Target, the excreted virulence factor EspC (type VII ESX) from Amycolatopsis: MTNGFSVDVQALGKVAKAYQDASDQWVRLLKDLEGWHLGNGDLGVIGRQANVIGDYNTAVQTIIGKVQTSVTNLQAASKGLDAAAEHYQSIEDASTDGLNKMAH

Starting design, a 73-residue minibinder: DLSEIRRIVKEIVEEARSGNFDVERLLKLLKKLIKEIKKLLDDDDDDGIDFYELLFVIYALKIIKAVLKQLKQ

This is the structural model for those sequences.
């Protein structure tokens, strides 16, 4: 079918699993990050200065957004690679079946 | 740039663990660190942030959180 070009179906599945595993790690981290916001009751007099707490909480919220985006992208990539692996496996199976019929 | 963030984290940890830490200096260092973190995060709008950079920023935020809580007294 393709000259000098081959697809390693197991490699596609292995990369898809790695993306899923990375996504799972990010989801666990996301749950931890959601508890990192600080209120005035968490800090002493010096730490309650509004600029420091507000800026810190904003940075935490920005990181949460970036992690959520990474989870979405990793999940989509994993699903795409799984679909590609299934597609190429089907082509390999059909090619093998065609060769067997020709031998008979 | 992770180099500046790493240097500021080191200064914060060393100052916070001294028996004679200067609260005003710690606050200045914390504000500078948060500013550098925000700058790094703003620069990655198009492609998403690098996995290594995300982990290091999260580590730096954990240090900021711990120091702010230590200033509770």
């Amino acid at each position: 079918m393709t000259n000098g070009f081959s697809v390693d179906v197991q490699a596609l599945g292995k990369v898809a699993k790695a993306y899923q595993d990375a996504s799972d790690q990010w989801v666990r981290l996301l749950k931890d990050l959601e508890g990192w916001h600080l209120g005035n009751g968490d800090l002493g007099v010096i730490g309650r200065q509004a600029n420091v707490i507000g800026d810190y909480n904003t940075a935490v919220q920005t990181i949460i957004g970036k992690v959520q985006t990474s989870v979405t992208n990793l999940q989509a990539a994993s699903k795409g690679l799984d679909a590609a692996a299934e597609h190429y496996q089907s082509i390999e199976d059909a090619s093998t079946d065609g060769l067997n019929k020709m031998a008979h | 740039d992770l180099s500046e963030i790493r240097r500021i984290v080191k200064e914060i940890v060393e100052e916070a663990r001294s028996g004679n830490f200067d609260v005003e200096r710690l606050l200045k260092l914390l504000k500078k660190l948060i500013k550098e973190i925000k700058k790094l995060l703003d620069d990655d709008d198009d492609d998403g942030i690098d996995f290594y950079e995300l982990l290091f920023v999260i580590y730096a935020l954990k240090i900021i959180k711990a120091v702010l809580k230590q200033l509770k007294q």

The site was a largely hydrophobic surface formed by the target's helices and a loop. It included target Trp26, Trp36, Tyr56 and Ile63, with the charged Asp55 nearby, and the binder covered it with its second and third helices. All structures and outcomes, including any effect on binding, were predicted by computation and not measured.

## Variant 1

This variant had valine in place of Leu54, a third-helix residue that rested on target Trp26. It scored below the starting design, which remained the working design. Val54 kept Trp26 and reached target Ile63, while binder Leu61 lost target Ala59. The shorter, β-branched valine may have suited the helix less well.

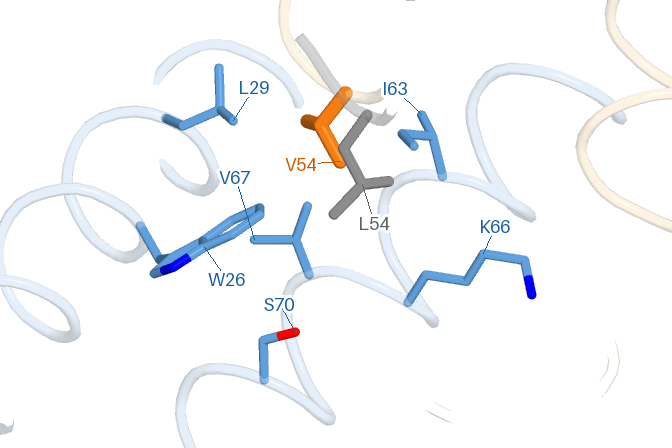
Valine in place of Leu54 near target Trp26 and Ile63, with the old side chain gray, the new one orange and target residues blue. Here and below, any dashes link polar atoms that lie close in one sampled model; the description keeps to bonds found in a majority of the models.

## Variant 2

Tyrosine in place of Lys38 was paired with aspartate in place of Lys65. Lys38, in the second helix, had formed a salt bridge with target Asp55 and touched Thr58; Lys65, in the third, had lain against target Trp36 and Tyr56. The pair scored far below the working design, and no reliable complex was predicted. Losing the salt bridge or putting a short acid beside aromatic rings could each have been responsible.

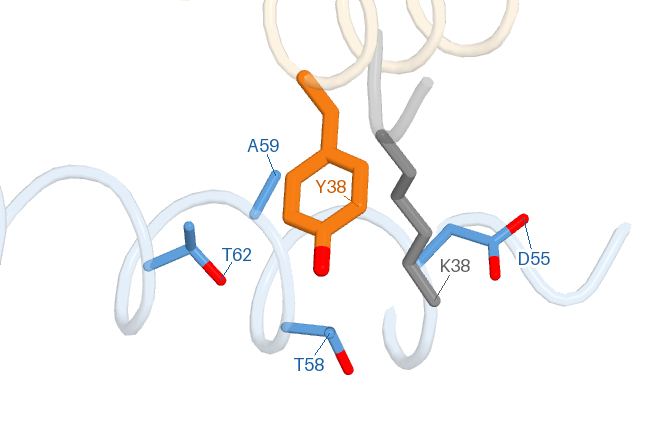
Tyrosine in place of Lys38, with target Asp55, Thr58, Ala59 and Thr62.

## Variant 3

Here the binder had lysine in place of Ile34, which contacted target Asp55 and Tyr56 from the second helix, and valine in place of Lys65, the neighbor of target Trp36 and Tyr56. It scored far below the working design, without a dependable placement. Both mutations plausibly disturbed packing around Tyr56, one by adding charge and the other by shortening a side chain.

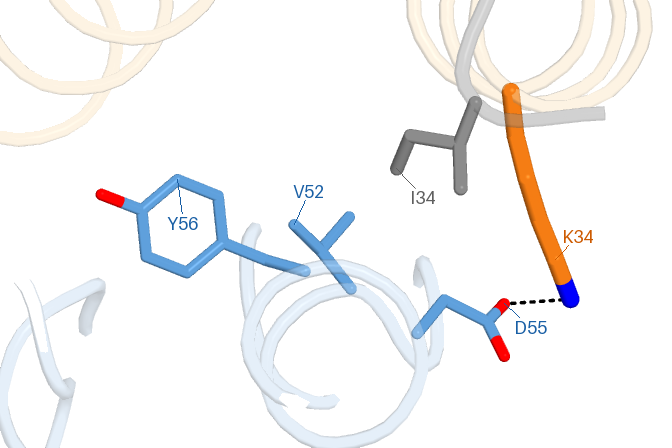
Lysine in place of Ile34, with target Val52, Asp55 and Tyr56.

## Variant 4

The mutations were histidine in place of Asp45, leucine in place of Ile58 and isoleucine in place of Leu68. Asp45, in a loop, had grazed target Lys66. In the third helix, Ile58 had met target Leu29, Leu33, Trp36 and Ile63, and Leu68 target Leu38 and Val52. The variant scored level with the working design and was not kept. His45 made no lasting contact and Leu58 retained only Trp36, while Ile68 added target Leu43 and Ile53. Gains and losses may have cancelled.

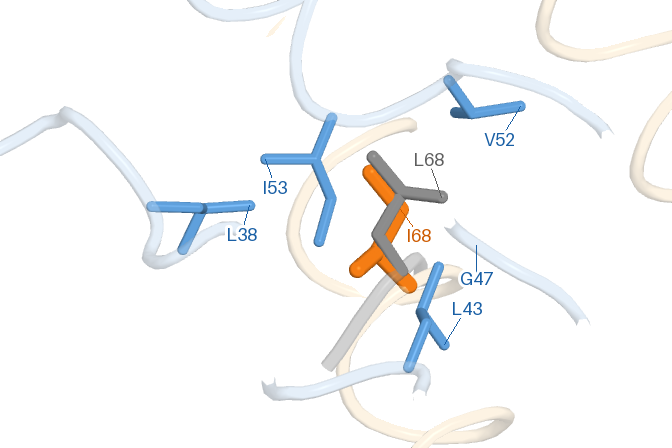
Isoleucine in place of Leu68, with target Leu38, Leu43, Val52 and Ile53.

## Variant 5

Asparagine in place of Phe51 came with valine in place of Ile64, at third-helix positions facing target Trp26 and Tyr56, respectively. This combination scored above the working design and replaced it. Both smaller residues kept their partners. Binder Lys38 gained target Ala59 and Leu54 gained target Lys66, though Leu61 lost target Trp36. These shifts did not clearly explain the improvement or single out either mutation.

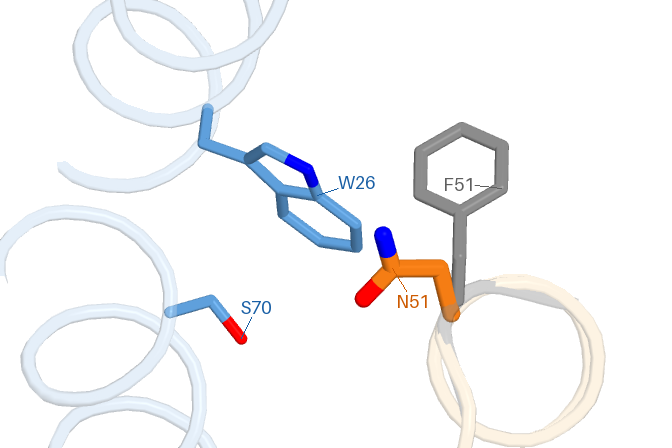
Asparagine in place of Phe51, with target Trp26 and Ser70.

## Variant 6

The only mutation was methionine in place of Lys72, at the end of the third helix, where the lysine by now just brushed target Leu43. It scored above the working design and was carried forward. Met72 settled against target Leu43 and Ile53. A slender, flexible, uncharged side chain probably suited this aliphatic patch.

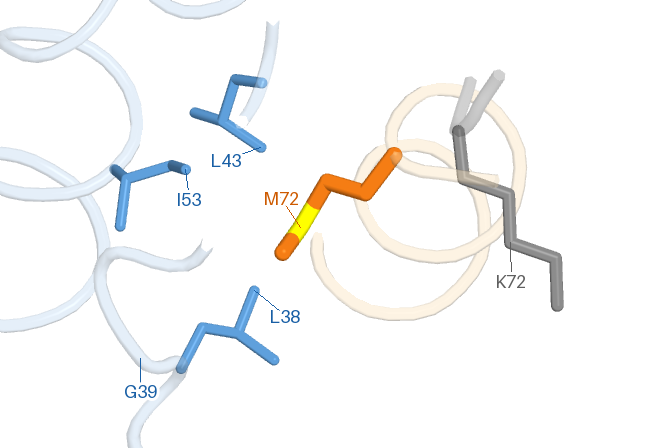
Methionine in place of Lys72, with target Leu38, Leu43 and Ile53.

## Variant 7

Tryptophan in place of Met72 changed the same contact with target Leu43 and Ile53. The result scored far below the working design. Trp72 touched both residues, and binder Leu41 gained packing with target Lys66, so the contacts did not account for the drop. The rigid indole may have fitted poorly where methionine could bend.

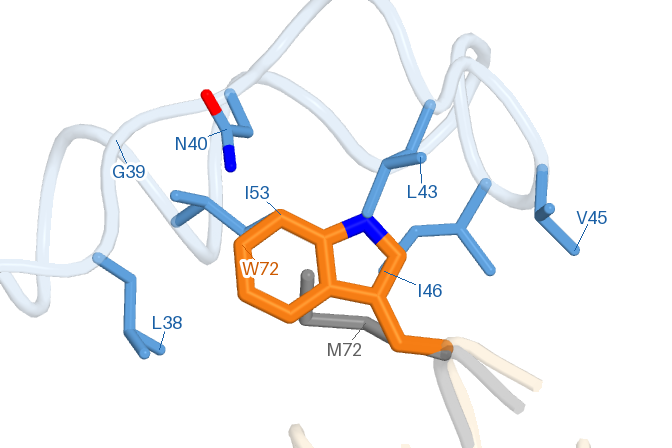
Tryptophan in place of Met72, with target Leu38, Leu43, Ile46 and Ile53.

## Variant 8

This variant combined alanine in place of Leu27, tyrosine in place of Lys38 and lysine in place of Leu71. Both leucines had touched target Ile46, Leu27 also reaching Gln49, and Lys38 had engaged target Asp55, Thr58 and Ala59. It scored far below the working design. Ala27 kept only Gln49, and Lys71 had no persistent partner. Tyr38 hydrogen-bonded to target Thr62 and the backbone of Thr58 and Ala59, but left Asp55. Binder Val23 and Leu26 moved onto Ile46, apparently without compensating for the lost packing and salt bridge.

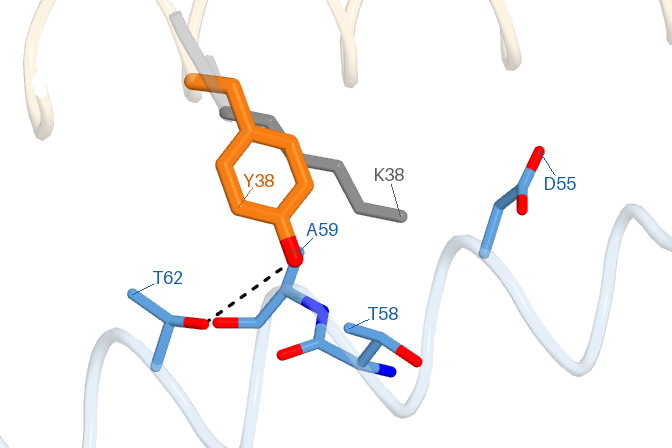
Tyrosine in place of Lys38, with target Asp55, Thr58, Ala59 and Thr62.

## Variant 9

Methionine was introduced in place of Leu41, Ile49 and Leu54. Leu41, in the second helix, had touched target Thr62 and Ile63, with a backbone hydrogen bond to Lys66. The loop residue Ile49 had skimmed target Lys66, and Leu54 had met target Trp26, Lys66 and Val67. Scoring above the working design, this variant succeeded it. Met41 added packing on target Ala59 and Lys66, Met49 lay against Lys66, and Met54 exchanged Val67 for Ile63. Together, the flexible chains probably fitted more closely around Ile63 and the hydrocarbon stem of Lys66.

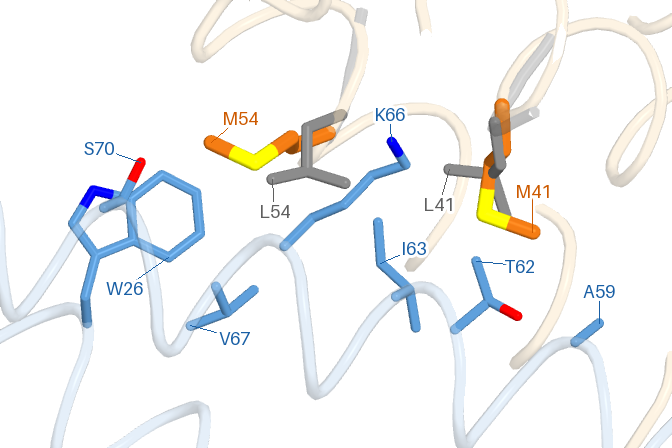
Methionine in place of Leu41 and Leu54, with target Trp26, Ala59, Thr62, Ile63 and Lys66.

## Variant 10

The binder received tyrosine in place of Leu55, a third-helix contact of target Trp26. It scored about even with the working design, which was retained. Tyr55 kept Trp26 and added target Leu29, suggesting that there was room for a ring but little to gain from it.

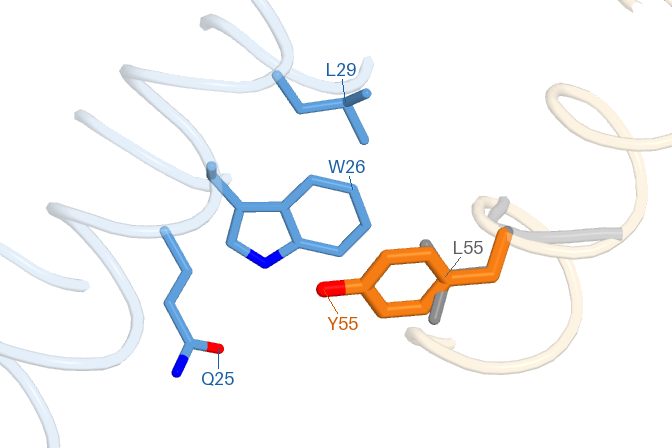
Tyrosine in place of Leu55, with target Gln25, Trp26 and Leu29.

## Variant 11

Methionine in place of Asp45 accompanied lysine in place of Leu61 and isoleucine in place of Val64. Asp45 had hardly reached target Lys66, Leu61 had sat in the third helix among target Trp36, Tyr56, Ala59 and Val60, and Val64 had touched Tyr56. The variant scored far below the working design and yielded no trustworthy complex. Burying a charge at position 61 was the likeliest cause, since the starting design had accommodated Ile64.

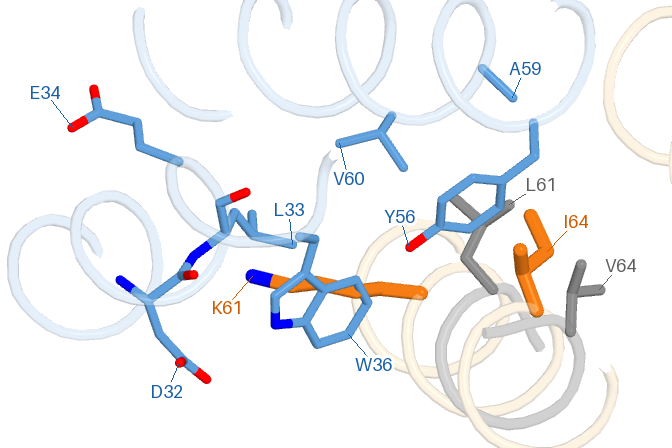
Lysine in place of Leu61 and isoleucine in place of Val64, overlaid on the earlier design's pose, with target Trp36, Tyr56, Ala59 and Val60.

## Variant 12

The third helix carried phenylalanine in place of Val57, leucine in place of Ile58 and aspartate in place of Lys62. Val57 had contacted target Ile63, Ile58 target Leu29, Leu33, Trp36 and Ile63, and Lys62 target Trp36. This set scored below the working design. Leu58 and Asp62 preserved those contacts, but Phe57 scarcely met Ile63. Binder Met49 gained Ile63 as Met54 lost it, and Leu61 lost target Val60. The larger ring may have unsettled this packing, although its effect was not isolated.

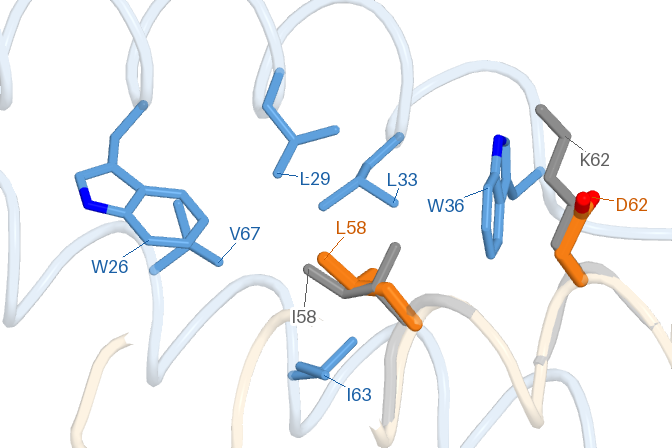
Leucine in place of Ile58 and aspartate in place of Lys62, with target Leu29, Leu33, Trp36 and Ile63.

## Variant 13

Valine in place of Lys38, the partner of target Asp55, was tested with proline in place of Ile58, which faced target Leu29, Leu33, Trp36 and Ile63. The variant scored far below the working design and could not be placed with confidence. Valine cannot form the salt bridge, and proline, lacking a backbone amide hydrogen, may have distorted the third helix.

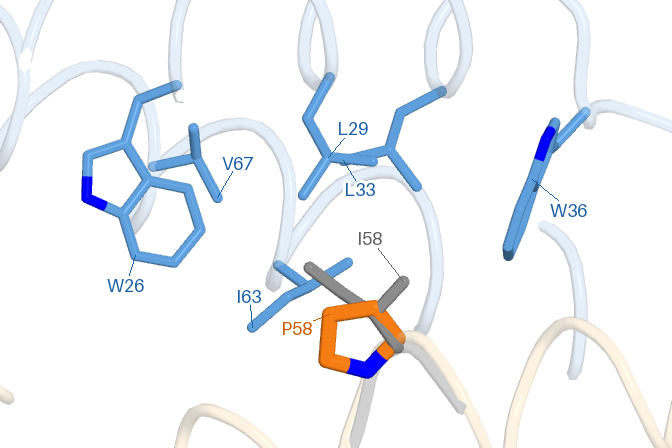
Proline in place of Ile58, overlaid on the earlier design's pose, with target Leu29, Leu33, Trp36 and Ile63.

## Variant 14

This variant had alanine in place of Asp45, at the fringe of target Lys66, and isoleucine in place of Leu61, amid target Trp36, Tyr56, Ala59 and Val60. It scored far below the working design, with its position on the target unresolved. Isoleucine is as hydrophobic as leucine but branches nearer the backbone, so shape may have mattered. A role for Asp45 was not excluded.

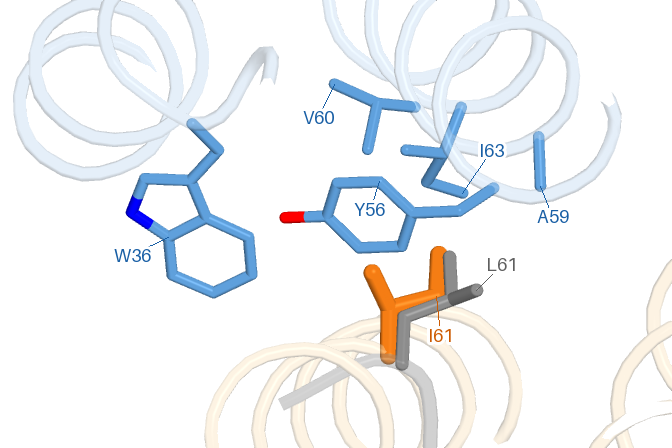
Isoleucine in place of Leu61, with target Trp36, Tyr56, Ala59 and Val60.

## Variant 15

The mutations were methionine in place of Leu55, arginine in place of Lys65 and glutamine in place of Leu68. Leu55 had touched target Trp26, Lys65 target Trp36 and Tyr56, and Leu68 target Leu38, Val52, Ile53 and Tyr56. Together they scored far below the working design. Met55 added target Leu29, Arg65 hydrogen-bonded to the Trp36 backbone, and binder Glu24 paired with target Arg48. Gln68 lost Tyr56 but gained a backbone hydrogen bond with target Gln49. Placing its polar amide among hydrophobic residues may have outweighed the new bonds.

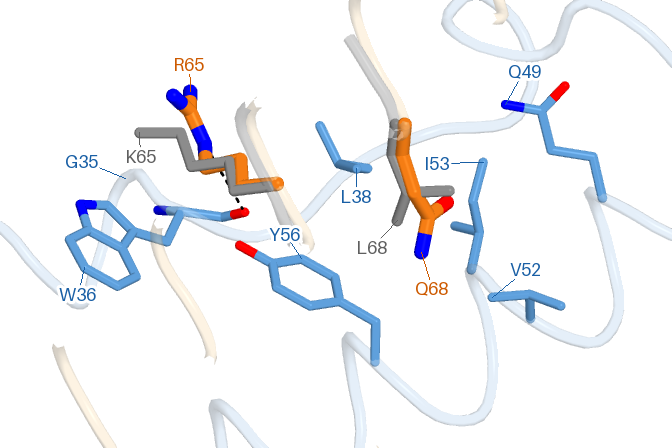
Glutamine in place of Leu68 and arginine in place of Lys65, with target Trp36, Leu38, Val52, Ile53 and Tyr56.

## Variant 16

Arginine in place of Lys38 was combined with phenylalanine in place of Ile58 and isoleucine in place of Met72. Lys38 had engaged target Asp55, Thr58 and Ala59, Ile58 target Leu29, Leu33, Trp36 and Ile63, and Met72 target Leu43. The combination scored below the working design. Arg38 kept only Ala59, forming no salt bridge despite its charge. Phe58 lost Ile63, and Ile72 shifted from Leu43 to target Asp42. Any of these losses could have contributed.

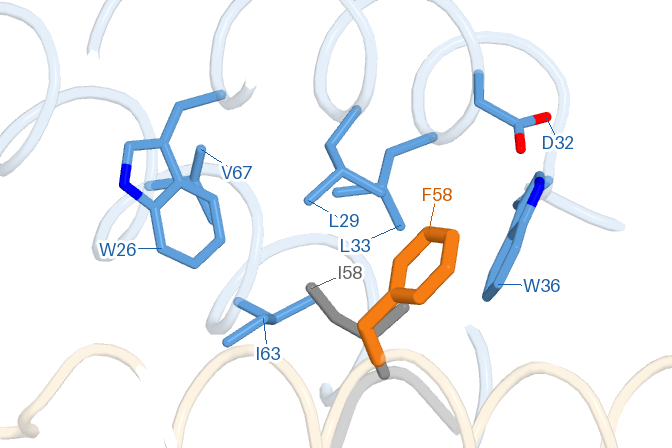
Phenylalanine in place of Ile58, with target Leu29, Leu33, Trp36 and Ile63.

## Variant 17

Arginine in place of Asp45, which lightly touched target Lys66, came with threonine in place of Leu61, which lay against target Trp36, Tyr56, Ala59 and Val60. The pair scored far below the working design, and no credible arrangement emerged. Small, polar threonine probably underfilled the pocket, and Arg45 may have been repelled by Lys66.

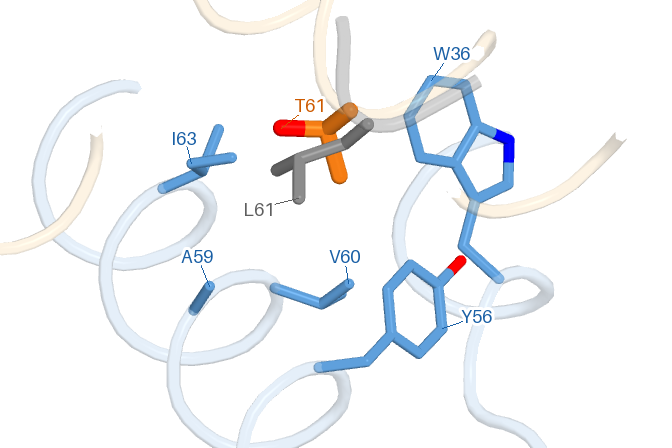
Threonine in place of Leu61, with target Trp36, Tyr56, Ala59 and Val60.

## Variant 18

This variant carried tryptophan in place of both Leu61 and Val64, and tyrosine in place of Lys62. Leu61 had met target Trp36, Tyr56, Ala59 and Val60, with Lys62 beside Trp36 and Val64 beside Tyr56. It scored far below the working design and gave no convincing complex. The added rings probably crowded a surface already occupied by the target's own aromatic side chains.

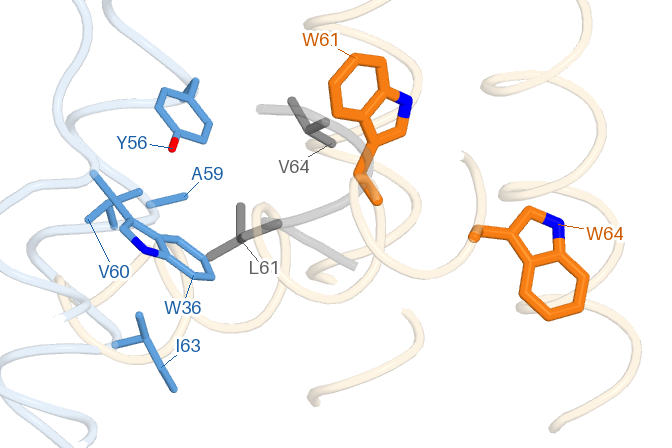
Tryptophan in place of Leu61 and Val64, overlaid on the earlier design's pose, with target Trp36, Tyr56, Ala59 and Val60.

## Final design

Variant 9 was the best overall, scoring far above the starting design with a confidently predicted interface. It carried Asn51 and Val64 from variant 5, Met72 from variant 6, and its own Met41, Met49 and Met54.

Final sequence: DLSEIRRIVKEIVEEARSGNFDVERLLKLLKKLIKEIKKLMDDDDDDGMDNYEMLFVIYALKIVKAVLKQLMQ

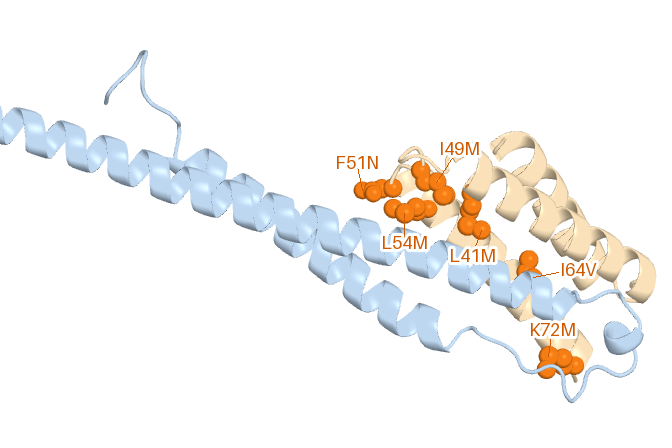
The final complex, with the target pale blue, the binder pale orange and side chains that differ from the start as orange spheres.

## What the predictions favored

The predictions favored medium-sized aliphatic side chains along the binder's third helix: Ile58 against target Leu29, Leu33, Trp36 and Ile63, Leu61 between target Trp36 and Tyr56, and Leu68 against target Leu38, Val52 and Ile53. Every variant that replaced Leu61 lost a reliable placement, although each also carried other mutations.

Flexible methionines were favored at binder positions 41, 49 and 54 as a group, around target Ile63 and Lys66, and individually at 72, beside target Leu43. The best design also kept Lys38 paired with target Asp55, Lys65 along target Trp36 and Tyr56, Ile34 on Tyr56, and Leu27 and Leu71 on target Ile46. The smaller Asn51 and Val64 were favored as a pair, and position 55 tolerated tyrosine.

The clearest substitutions to avoid were valine at 54 and tryptophan at 72, each tested alone. Combined mutations also argued against polar or charged residues at 61 and 68, proline within the third helix, crowded aromatic rings and loss of the Lys38 salt bridge. Additional contacts alone did not ensure better predicted binding.